Side-chain changes in an antibody Fv modelled against ribosomal protein eL31

Target, large ribosomal subunit protein eL31: MPENNQKVEPKEEEVKIRELTINIRDKVLKAPLNRRAKKAIKSLRETIERIIKGKKVKISARLNEFVWSRGIKKPPTKISVKIIEKENEAYVDINK

Starting Fv, heavy and light variable domains: VH: EVKLEESGGGLVQPGGSMKLSCVASGFSISKRPMNWVRQSPEKGLDWVAEIISRGDIVVTHYAESVKGRFTISRDDSKNSVYLQMNNLRPEDTGIYYCTPLGSGFDYWGQGTLVTVSA VL: DVVMTQTPLSLPVSLGDQASISCRSSQSLLDSNGNNNLHWFLQKPGQSPKLLIYKASNLASGVPERFSGSGSGTDFTLKISRVEAEDLGVYFCSQSLDSSATFGGGTKLEIK

Predicted structure:
Amino acid sequence: MPENNQKVEPKEEEVKIRELTINIRDKVLKAPLNRRAKKAIKSLRETIERIIKGKKVKISARLNEFVWSRGIKKPPTKISVKIIEKENEAYVDINK
Amino acid sequence: EVKLEESGGGLVQPGGSMKLSCVASGFSISKRPMNWVRQSPEKGLDWVAEIISRGDIVVTHYAESVKGRFTISRDDSKNSVYLQMNNLRPEDTGIYYCTPLGSGFDYWGQGTLVTVSA
Amino acid sequence: DVVMTQTPLSLPVSLGDQASISCRSSQSLLDSNGNNNLHWFLQKPGQSPKLLIYKASNLASGVPERFSGSGSGTDFTLKISRVEAEDLGVYFCSQSLDSSATFGGGTKLEIK
Repeated sequence: MPENNQKVEPKEEEVKIRELTINIRDKVLKAPLNRRAKKAIKSLRETIERIIKGKKVKISARLNEFVWSRGIKKPPTKISVKIIEKENEAYVDINK
Repeated sequence: EVKLEESGGGLVQPGGSMKLSCVASGFSISKRPMNWVRQSPEKGLDWVAEIISRGDIVVTHYAESVKGRFTISRDDSKNSVYLQMNNLRPEDTGIYYCTPLGSGFDYWGQGTLVTVSA
Repeated sequence: DVVMTQTPLSLPVSLGDQASISCRSSQSLLDSNGNNNLHWFLQKPGQSPKLLIYKASNLASGVPERFSGSGSGTDFTLKISRVEAEDLGVYFCSQSLDSSATFGGGTKLEIK
């Protein structure tokens, strides 16, 4: 029996990157004015979790600060992000 | 062939500083996580730090025991990873390995010994 | 942190024996894709760790078929059907589900 079967090497695991613009306006506007920045972070996380199914999403400190930067009542509702994806986790940062 | 080579270890007094280097060949460290893992008789294998970078995004993670004292960095143009260690303690003594630590991509260097002793 | 507990700490064997090593995690390692993020390494004396089994049951390249891994969730087992001299050393389990990898304390497989 010949021994020229091709060996299957473990696949290289590369970190993937995506750039997205996420609109959370409808979700943010459902919250009272004094909770809108908190709702923005929650909605952003949840939206990204649906897009990149099966991965735990972590928001960077820089992105969190950006969302809170205009005060609690008027957070940004359309946010451009970069997402770095590992097999089971994803890290989200502002795209600027 | 794939090779990882750690260097920069040695003897240092408590409170001292040291910088470890790791040079990879046979594969590119860009686009993948890189880690430092240390090993001692008392603690066994002990993950230290992780760095992930793509484009202008850099994500780092540290074991609680080294947070604030150690800094992981990378230079993709030199295919290298670094670990700056400050305020060293005797419990930091061990063999330090550089590795992607991927589930199917298993390459470890031979390690570099760090001894922190008065 | 996910705590990884290995038993036994030392496993004396005769060559040709079966060997079984247990690893238990403090939380489930099963991900949403159905993979168990549990891996097994062997460290021979004077060497760095080498991957034996990834994702609970997959043999790494070049690992003999006498090694097998099983388990799911929180309880995992590495088995060696017929121990050979080259199998002696310290076995570690590790998890890759968390952002901070954690390792078991090790099981030393040695000649009795």

The site comprises target strand residues K16, I17, K58, K82, I84 to K86, E89 to Y91 and D93, together with loop residues K11 to V15, K53, G54, E87 and N88. In the starting model, the heavy chain lies against target V15, I17, I84 and Y91 and forms salt bridges with E12, K82 and K86. The light chain mainly meets the E87 to E89 stretch.

All structures and outcomes here are computed, not measured, and real binding may differ. Residues are numbered sequentially along each chain. Binder residues are marked heavy or light, and the rest belong to the target. Each step is made on the reference, the best design so far, and compared with it.

Step 1 combines heavy F27→H, heavy S103→T and light L97→D, and predicted binding is reduced. In the reference, heavy F27 in CDR-H1 has no stable contact with the target, heavy S103 in CDR-H3 grazes E13 and E87, and light L97 in CDR-L3 grazes N88. The variant cannot be placed reliably on the target. An added carboxylate near the acidic E87 to E89 stretch may be unfavorable, but the three changes cannot be separated.

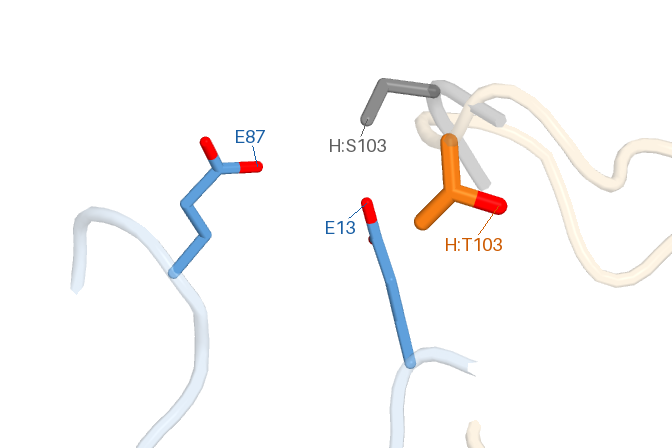
Heavy S103→T near target E13 and E87, with the variant laid onto the earlier pose; in the close-ups the old side chain is gray, the new one orange and the target blue. Throughout, dashed lines are the polar contacts of just the one model drawn; the text follows the consensus of the predictions, so the two can differ.

Step 2, heavy R54→W in CDR-H2, gives a predicted loss. The arginine lies against V15 and I17 and hydrogen bonds to the V15 backbone, whereas the tryptophan variant has no dependable pose. A long, flexible side chain with a polar tip can make both kinds of contact, and a rigid indole probably cannot match its geometry.

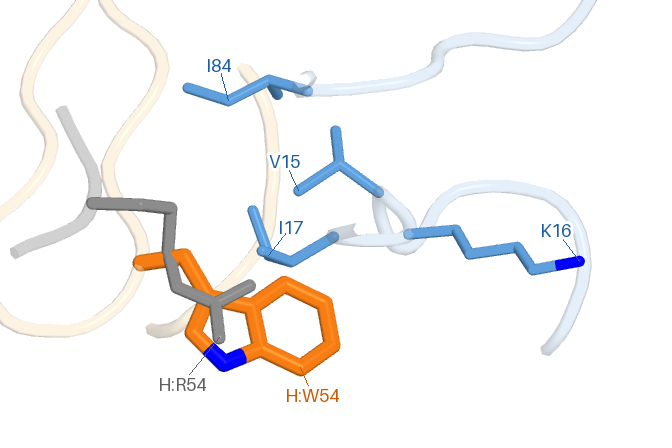
Heavy R54→W with target V15, K16, I17 and I84.

In step 3, heavy F27→Y, S103→D and F105→R together rank worse. Neither phenylalanine is in steady contact with the target, and heavy S103 only brushes E13 and E87. The new complex is too uncertain to read. Aspartate could be repelled by those glutamates, and replacing heavy F105 could disturb the base of CDR-H3, but neither effect is isolated.

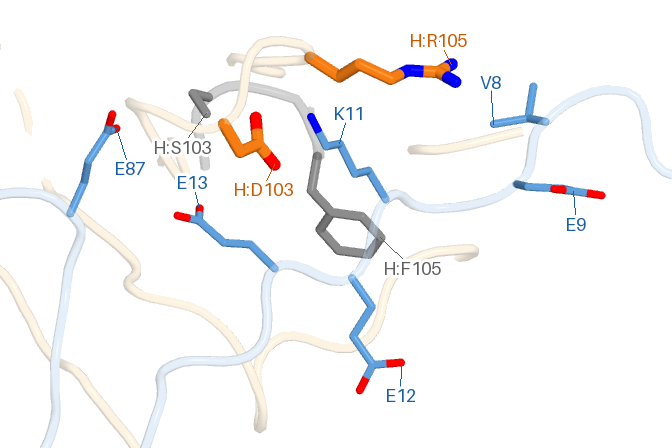
Heavy S103→D and F105→R with target V8, E9, K11, E12, E13 and E87.

Step 4 makes heavy K31→N in CDR-H1, and predicted binding falls. The lysine rests against E14, and its backbone hydrogen bonds to that of V15. No trustworthy pose emerges with asparagine. Since asparagine could in principle keep the backbone bond, the loss more likely reflects the missing length or positive charge beside an acidic target segment.

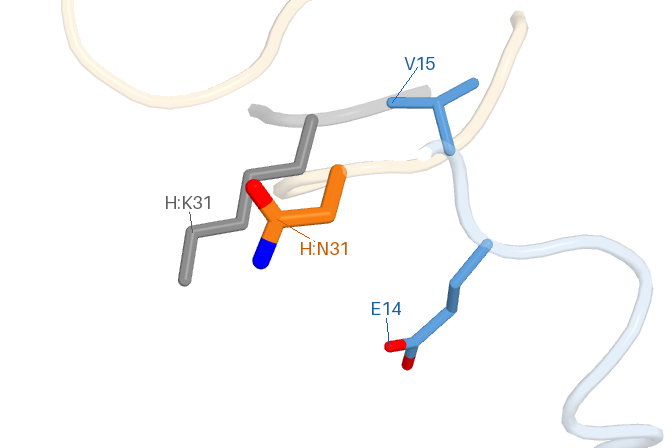
Heavy K31→N beside target E14 and V15.

Step 5, light D31→G in CDR-L1, gives a predicted gain. The aspartate lies against N88 but holds its negative charge close to E87. Glycine removes that charge and keeps only marginal contact with N88. The pose shifts: light N33 gains a hydrogen bond to E87, while heavy R32 loses its salt bridge to E12 and its hydrogen bond to the E13 backbone. Relief of repulsion is the likely benefit, although added loop flexibility may contribute. This variant becomes the reference.

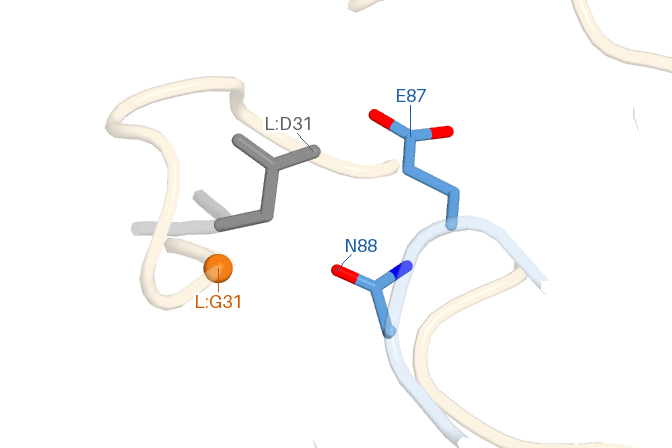
Light D31→G beside target E87 and N88.

With light N37→Y in step 6, the design ranks worse. This CDR-L1 asparagine hydrogen bonds to N88. Tyrosine instead lies against E87 and N88, and the backbone of light L97 picks up a hydrogen bond to N88. The polar target loop appears better served by a compact amide than by a large ring, even with that compensation.

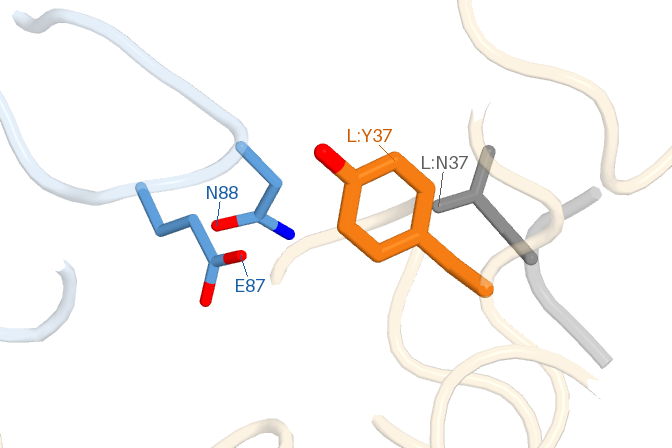
Light N37→Y beside target E87 and N88.

Step 7, heavy L101→V in CDR-H3, leaves predicted binding essentially unchanged. Neither side chain makes a lasting contact with the target. The pose moves, bringing light S32 against G54 and light L97 against N88, with no clear benefit. The reference keeps leucine.

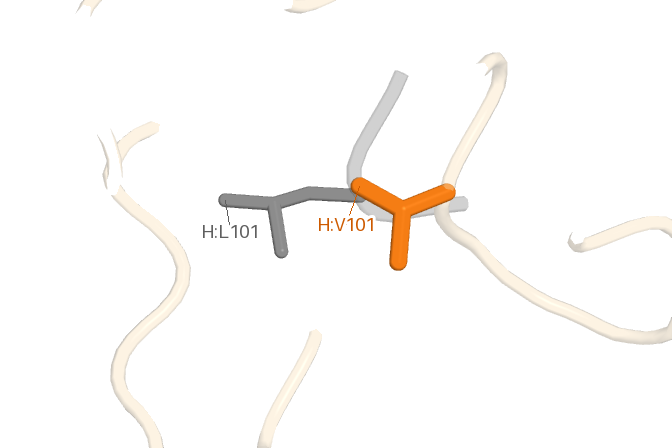
Heavy L101→V, with no target residue near enough to draw.

Step 8 introduces heavy K31→E, heavy G102→D and light N37→R, and the predicted loss is large. In the current reference, heavy K31 only skims E13 to V15, heavy G102 has no steady contact, and light N37 bonds to N88. The variant yields no reliable arrangement. Added negative charge facing the glutamate-rich segment is a plausible cause, as is loss of the light N37 amide, and the individual contributions are unknown.

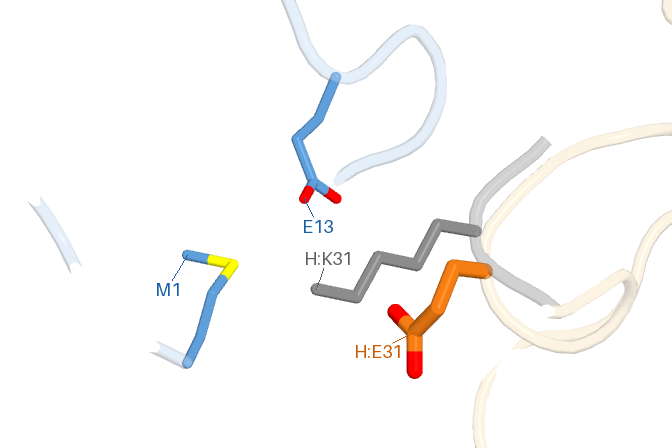
Heavy K31→E with target M1 and E13, the variant laid onto the earlier pose.

In step 9, light K55→R in CDR-L2 ranks about level with the reference. Lysine forms a salt bridge with E87. Arginine retains it and, in a shifted pose, also pairs with E13. The additional bridge brings no evident advantage, perhaps because E13 sits in an exposed, mobile loop. The change is not kept.

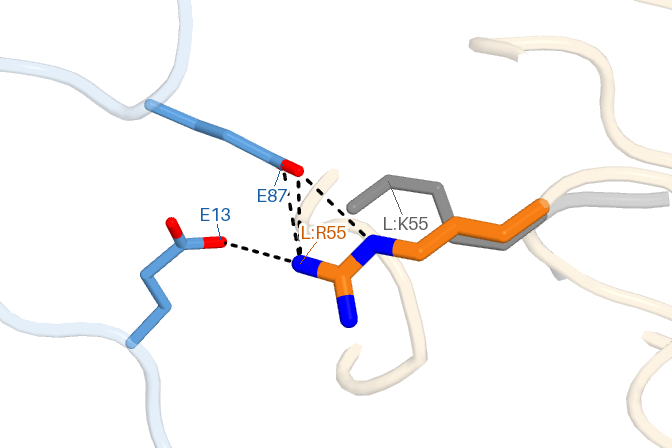
Light K55→R with target E13 and E87.

Step 10 combines heavy F105→N with light S96→P and L97→F, and predicted binding is sharply reduced. Heavy F105 makes no consistent target contact. In CDR-L3, light S96 hydrogen bonds to N88 through its backbone, and light L97 lightly touches N88 and E89. The variant's position on the target is unresolved. Proline restricts the backbone and lacks an amide hydrogen, so it may disrupt this loop, though either accompanying change could also be responsible.

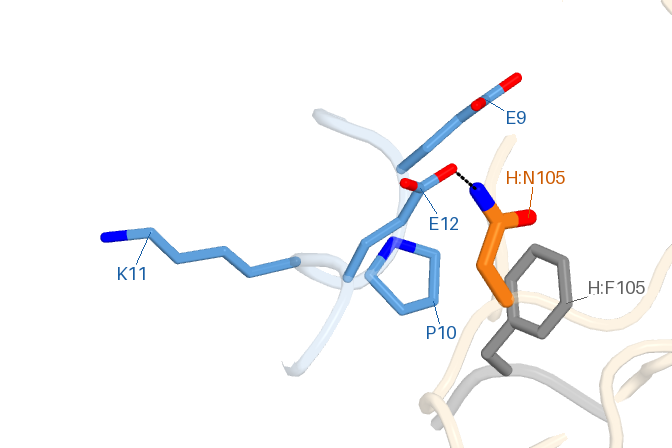
Heavy F105→N with target E9, P10, K11 and E12.

Step 11 makes heavy I52→W in CDR-H2, and predicted binding is improved. Isoleucine contacts V15, K86 and Y91. Tryptophan keeps these and extends over I84, E85, E89 and A90, suggesting that the broad indole covers strand surface that the smaller residue leaves open. Heavy I57 now reaches Y91, and heavy H61 trades its contact with Y91 for a hydrogen bond to E89. Light S32 bonds to the K53 backbone, and light D98 is no longer close to the like-charged E89. The tryptophan joins light G31 in the new reference.

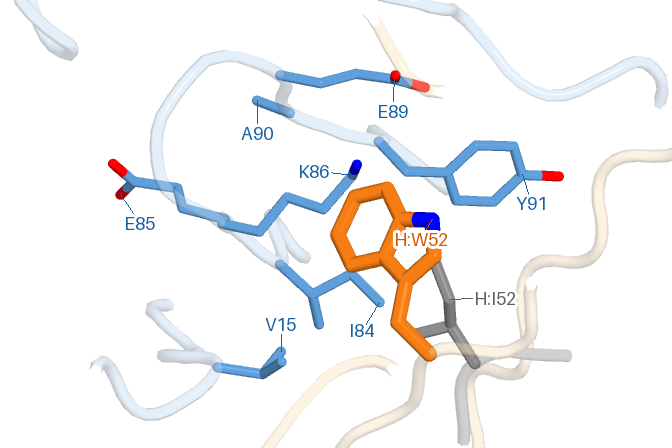
Heavy I52→W with target V15, I84, E85, K86, E89, A90 and Y91.

Step 12, heavy E50→L in CDR-H2, ranks far worse. The glutamate forms a salt bridge with K86, and with leucine the model finds no convincing pose. Leucine cannot balance the lysine's charge, which would probably be costly beside the cover provided by heavy W52. This single change points to the ion pair as an anchor.

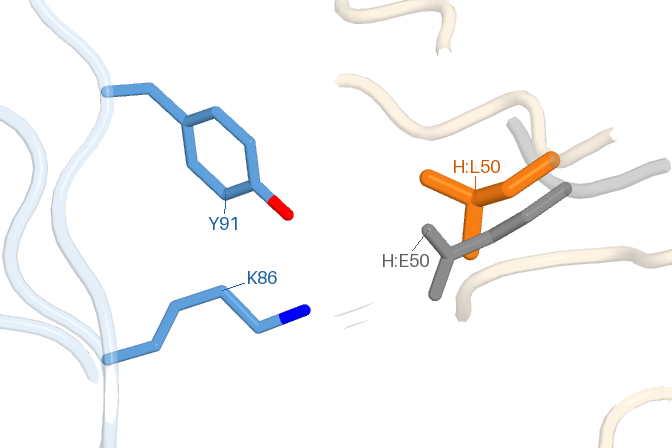
Heavy E50→L with target K86 and Y91.

Step 13 repeats light K55→R on the reference containing heavy W52, and predicted binding is about the same. Both residues form the salt bridge with E87. This time arginine does not pair with E13, while heavy I57 gains contact with D93. Either positive side chain seems adequate, and lysine stays.

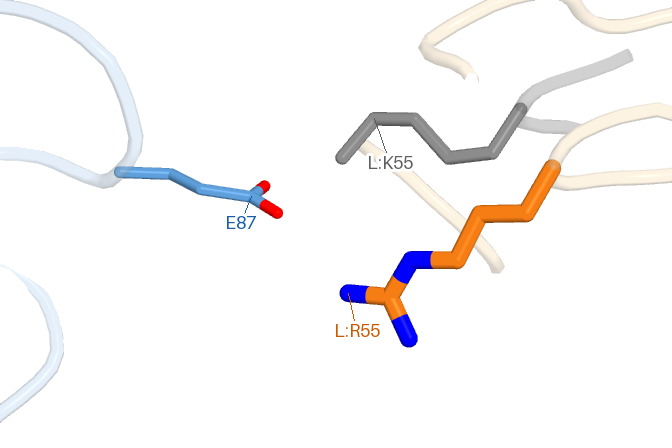
Light K55→R beside target E87.

Step 14 brings together heavy W52→I, heavy I57→V and light N37→Y, for a large predicted loss. Heavy I52 retains V15, I84, K86 and Y91 but gives up E85, E89 and A90. Heavy V57 keeps K82 and I84 and exchanges Y91 for I17. Light Y37 lies against E87 and N88 and bonds to E87, replacing the asparagine's bond to N88.

In the shifted pose, heavy H61 and light S99 lose hydrogen bonds to E89, light S32 leaves G54, and light D98 again approaches E89. New contacts of heavy H61 with Y91 and light S99 with K58 do not make up the difference. The result agrees with the single changes in steps 6 and 11, and leaves the effect of the valine undetermined.

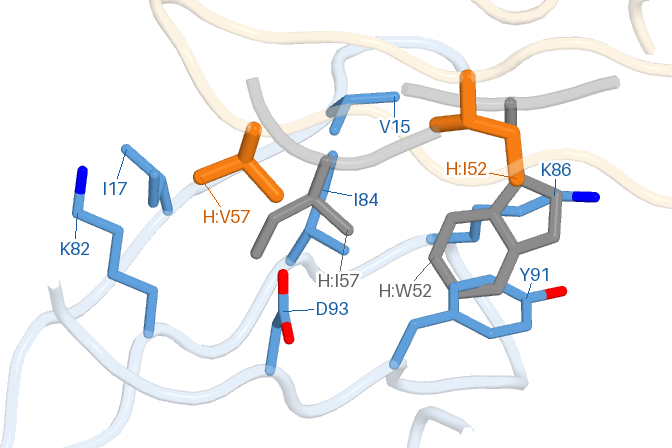
Heavy W52→I and I57→V with target V15, I17, K82, I84, K86, Y91 and D93.

In step 15, heavy I57→V, V59→H and G104→S together rank better. In CDR-H2, heavy V57 keeps the isoleucine's contacts with K82, I84 and Y91, and heavy H59 lies against Y91 as valine did. In CDR-H3, heavy S104 just reaches K11 and E12, where glycine had no steady contact. Heavy H61 loses its hydrogen bond to E89. Histidine may fit the tyrosine ring more closely, and serine may steady its loop, but the contacts do not explain the gain and no one change can be credited. All three are kept.

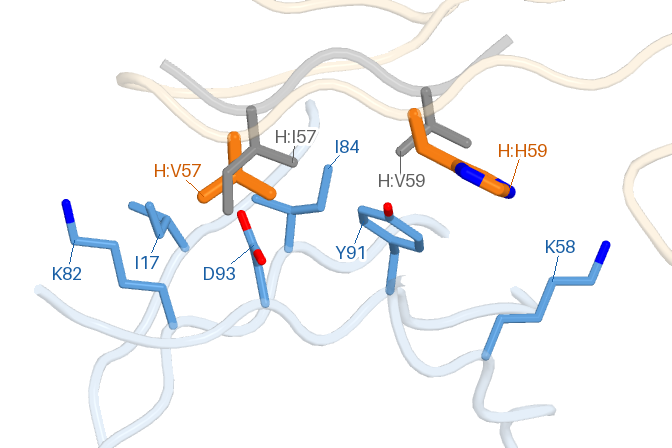
Heavy I57→V and V59→H with target I17, K58, K82, I84, Y91 and D93.

The step 15 design is the best overall and ranks far better than the start. It carries heavy I52→W, I57→V, V59→H and G104→S, and light D31→G. Its predicted interface is moderately confident.

Final Fv: VH: EVKLEESGGGLVQPGGSMKLSCVASGFSISKRPMNWVRQSPEKGLDWVAEIWSRGDVVHTHYAESVKGRFTISRDDSKNSVYLQMNNLRPEDTGIYYCTPLGSSFDYWGQGTLVTVSA VL: DVVMTQTPLSLPVSLGDQASISCRSSQSLLGSNGNNNLHWFLQKPGQSPKLLIYKASNLASGVPERFSGSGSGTDFTLKISRVEAEDLGVYFCSQSLDSSATFGGGTKLEIK

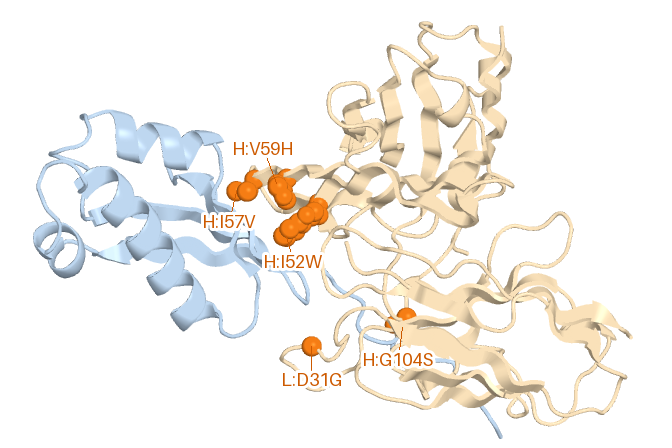
The final complex, with the target pale blue, the binder pale orange and side chains that differ from the start as orange spheres.

For this target, the predictions favor a heavy-chain core with a large aromatic at position 52, covering V15, I84 and Y91, and an acid at position 50 paired with K86. Heavy R54 suits the V15 backbone and I17, and lysine is preferred to asparagine at heavy 31 beside E14. The core is completed by heavy D56 paired with K82, a branched aliphatic residue at heavy 57 and histidine against Y91 at heavy 59, although none of these three positions is tested alone.

Around E87 and N88, the predictions favor compact, uncharged partners and a positive countercharge: glycine at light 31, asparagine at light 37, and lysine or arginine at light 55. In the final model, light N33 and heavy S103 also bond to E87, and the CDR-L3 backbone bonds to N88 and E89. The features to avoid are an acid beside E87, loss of the partner for K86, and a bulky ring at heavy 54 or light 37. Added acids near the target's glutamates, replacement of heavy F27 or F105, and proline at light 96 also warrant caution, though that evidence comes only from combined changes.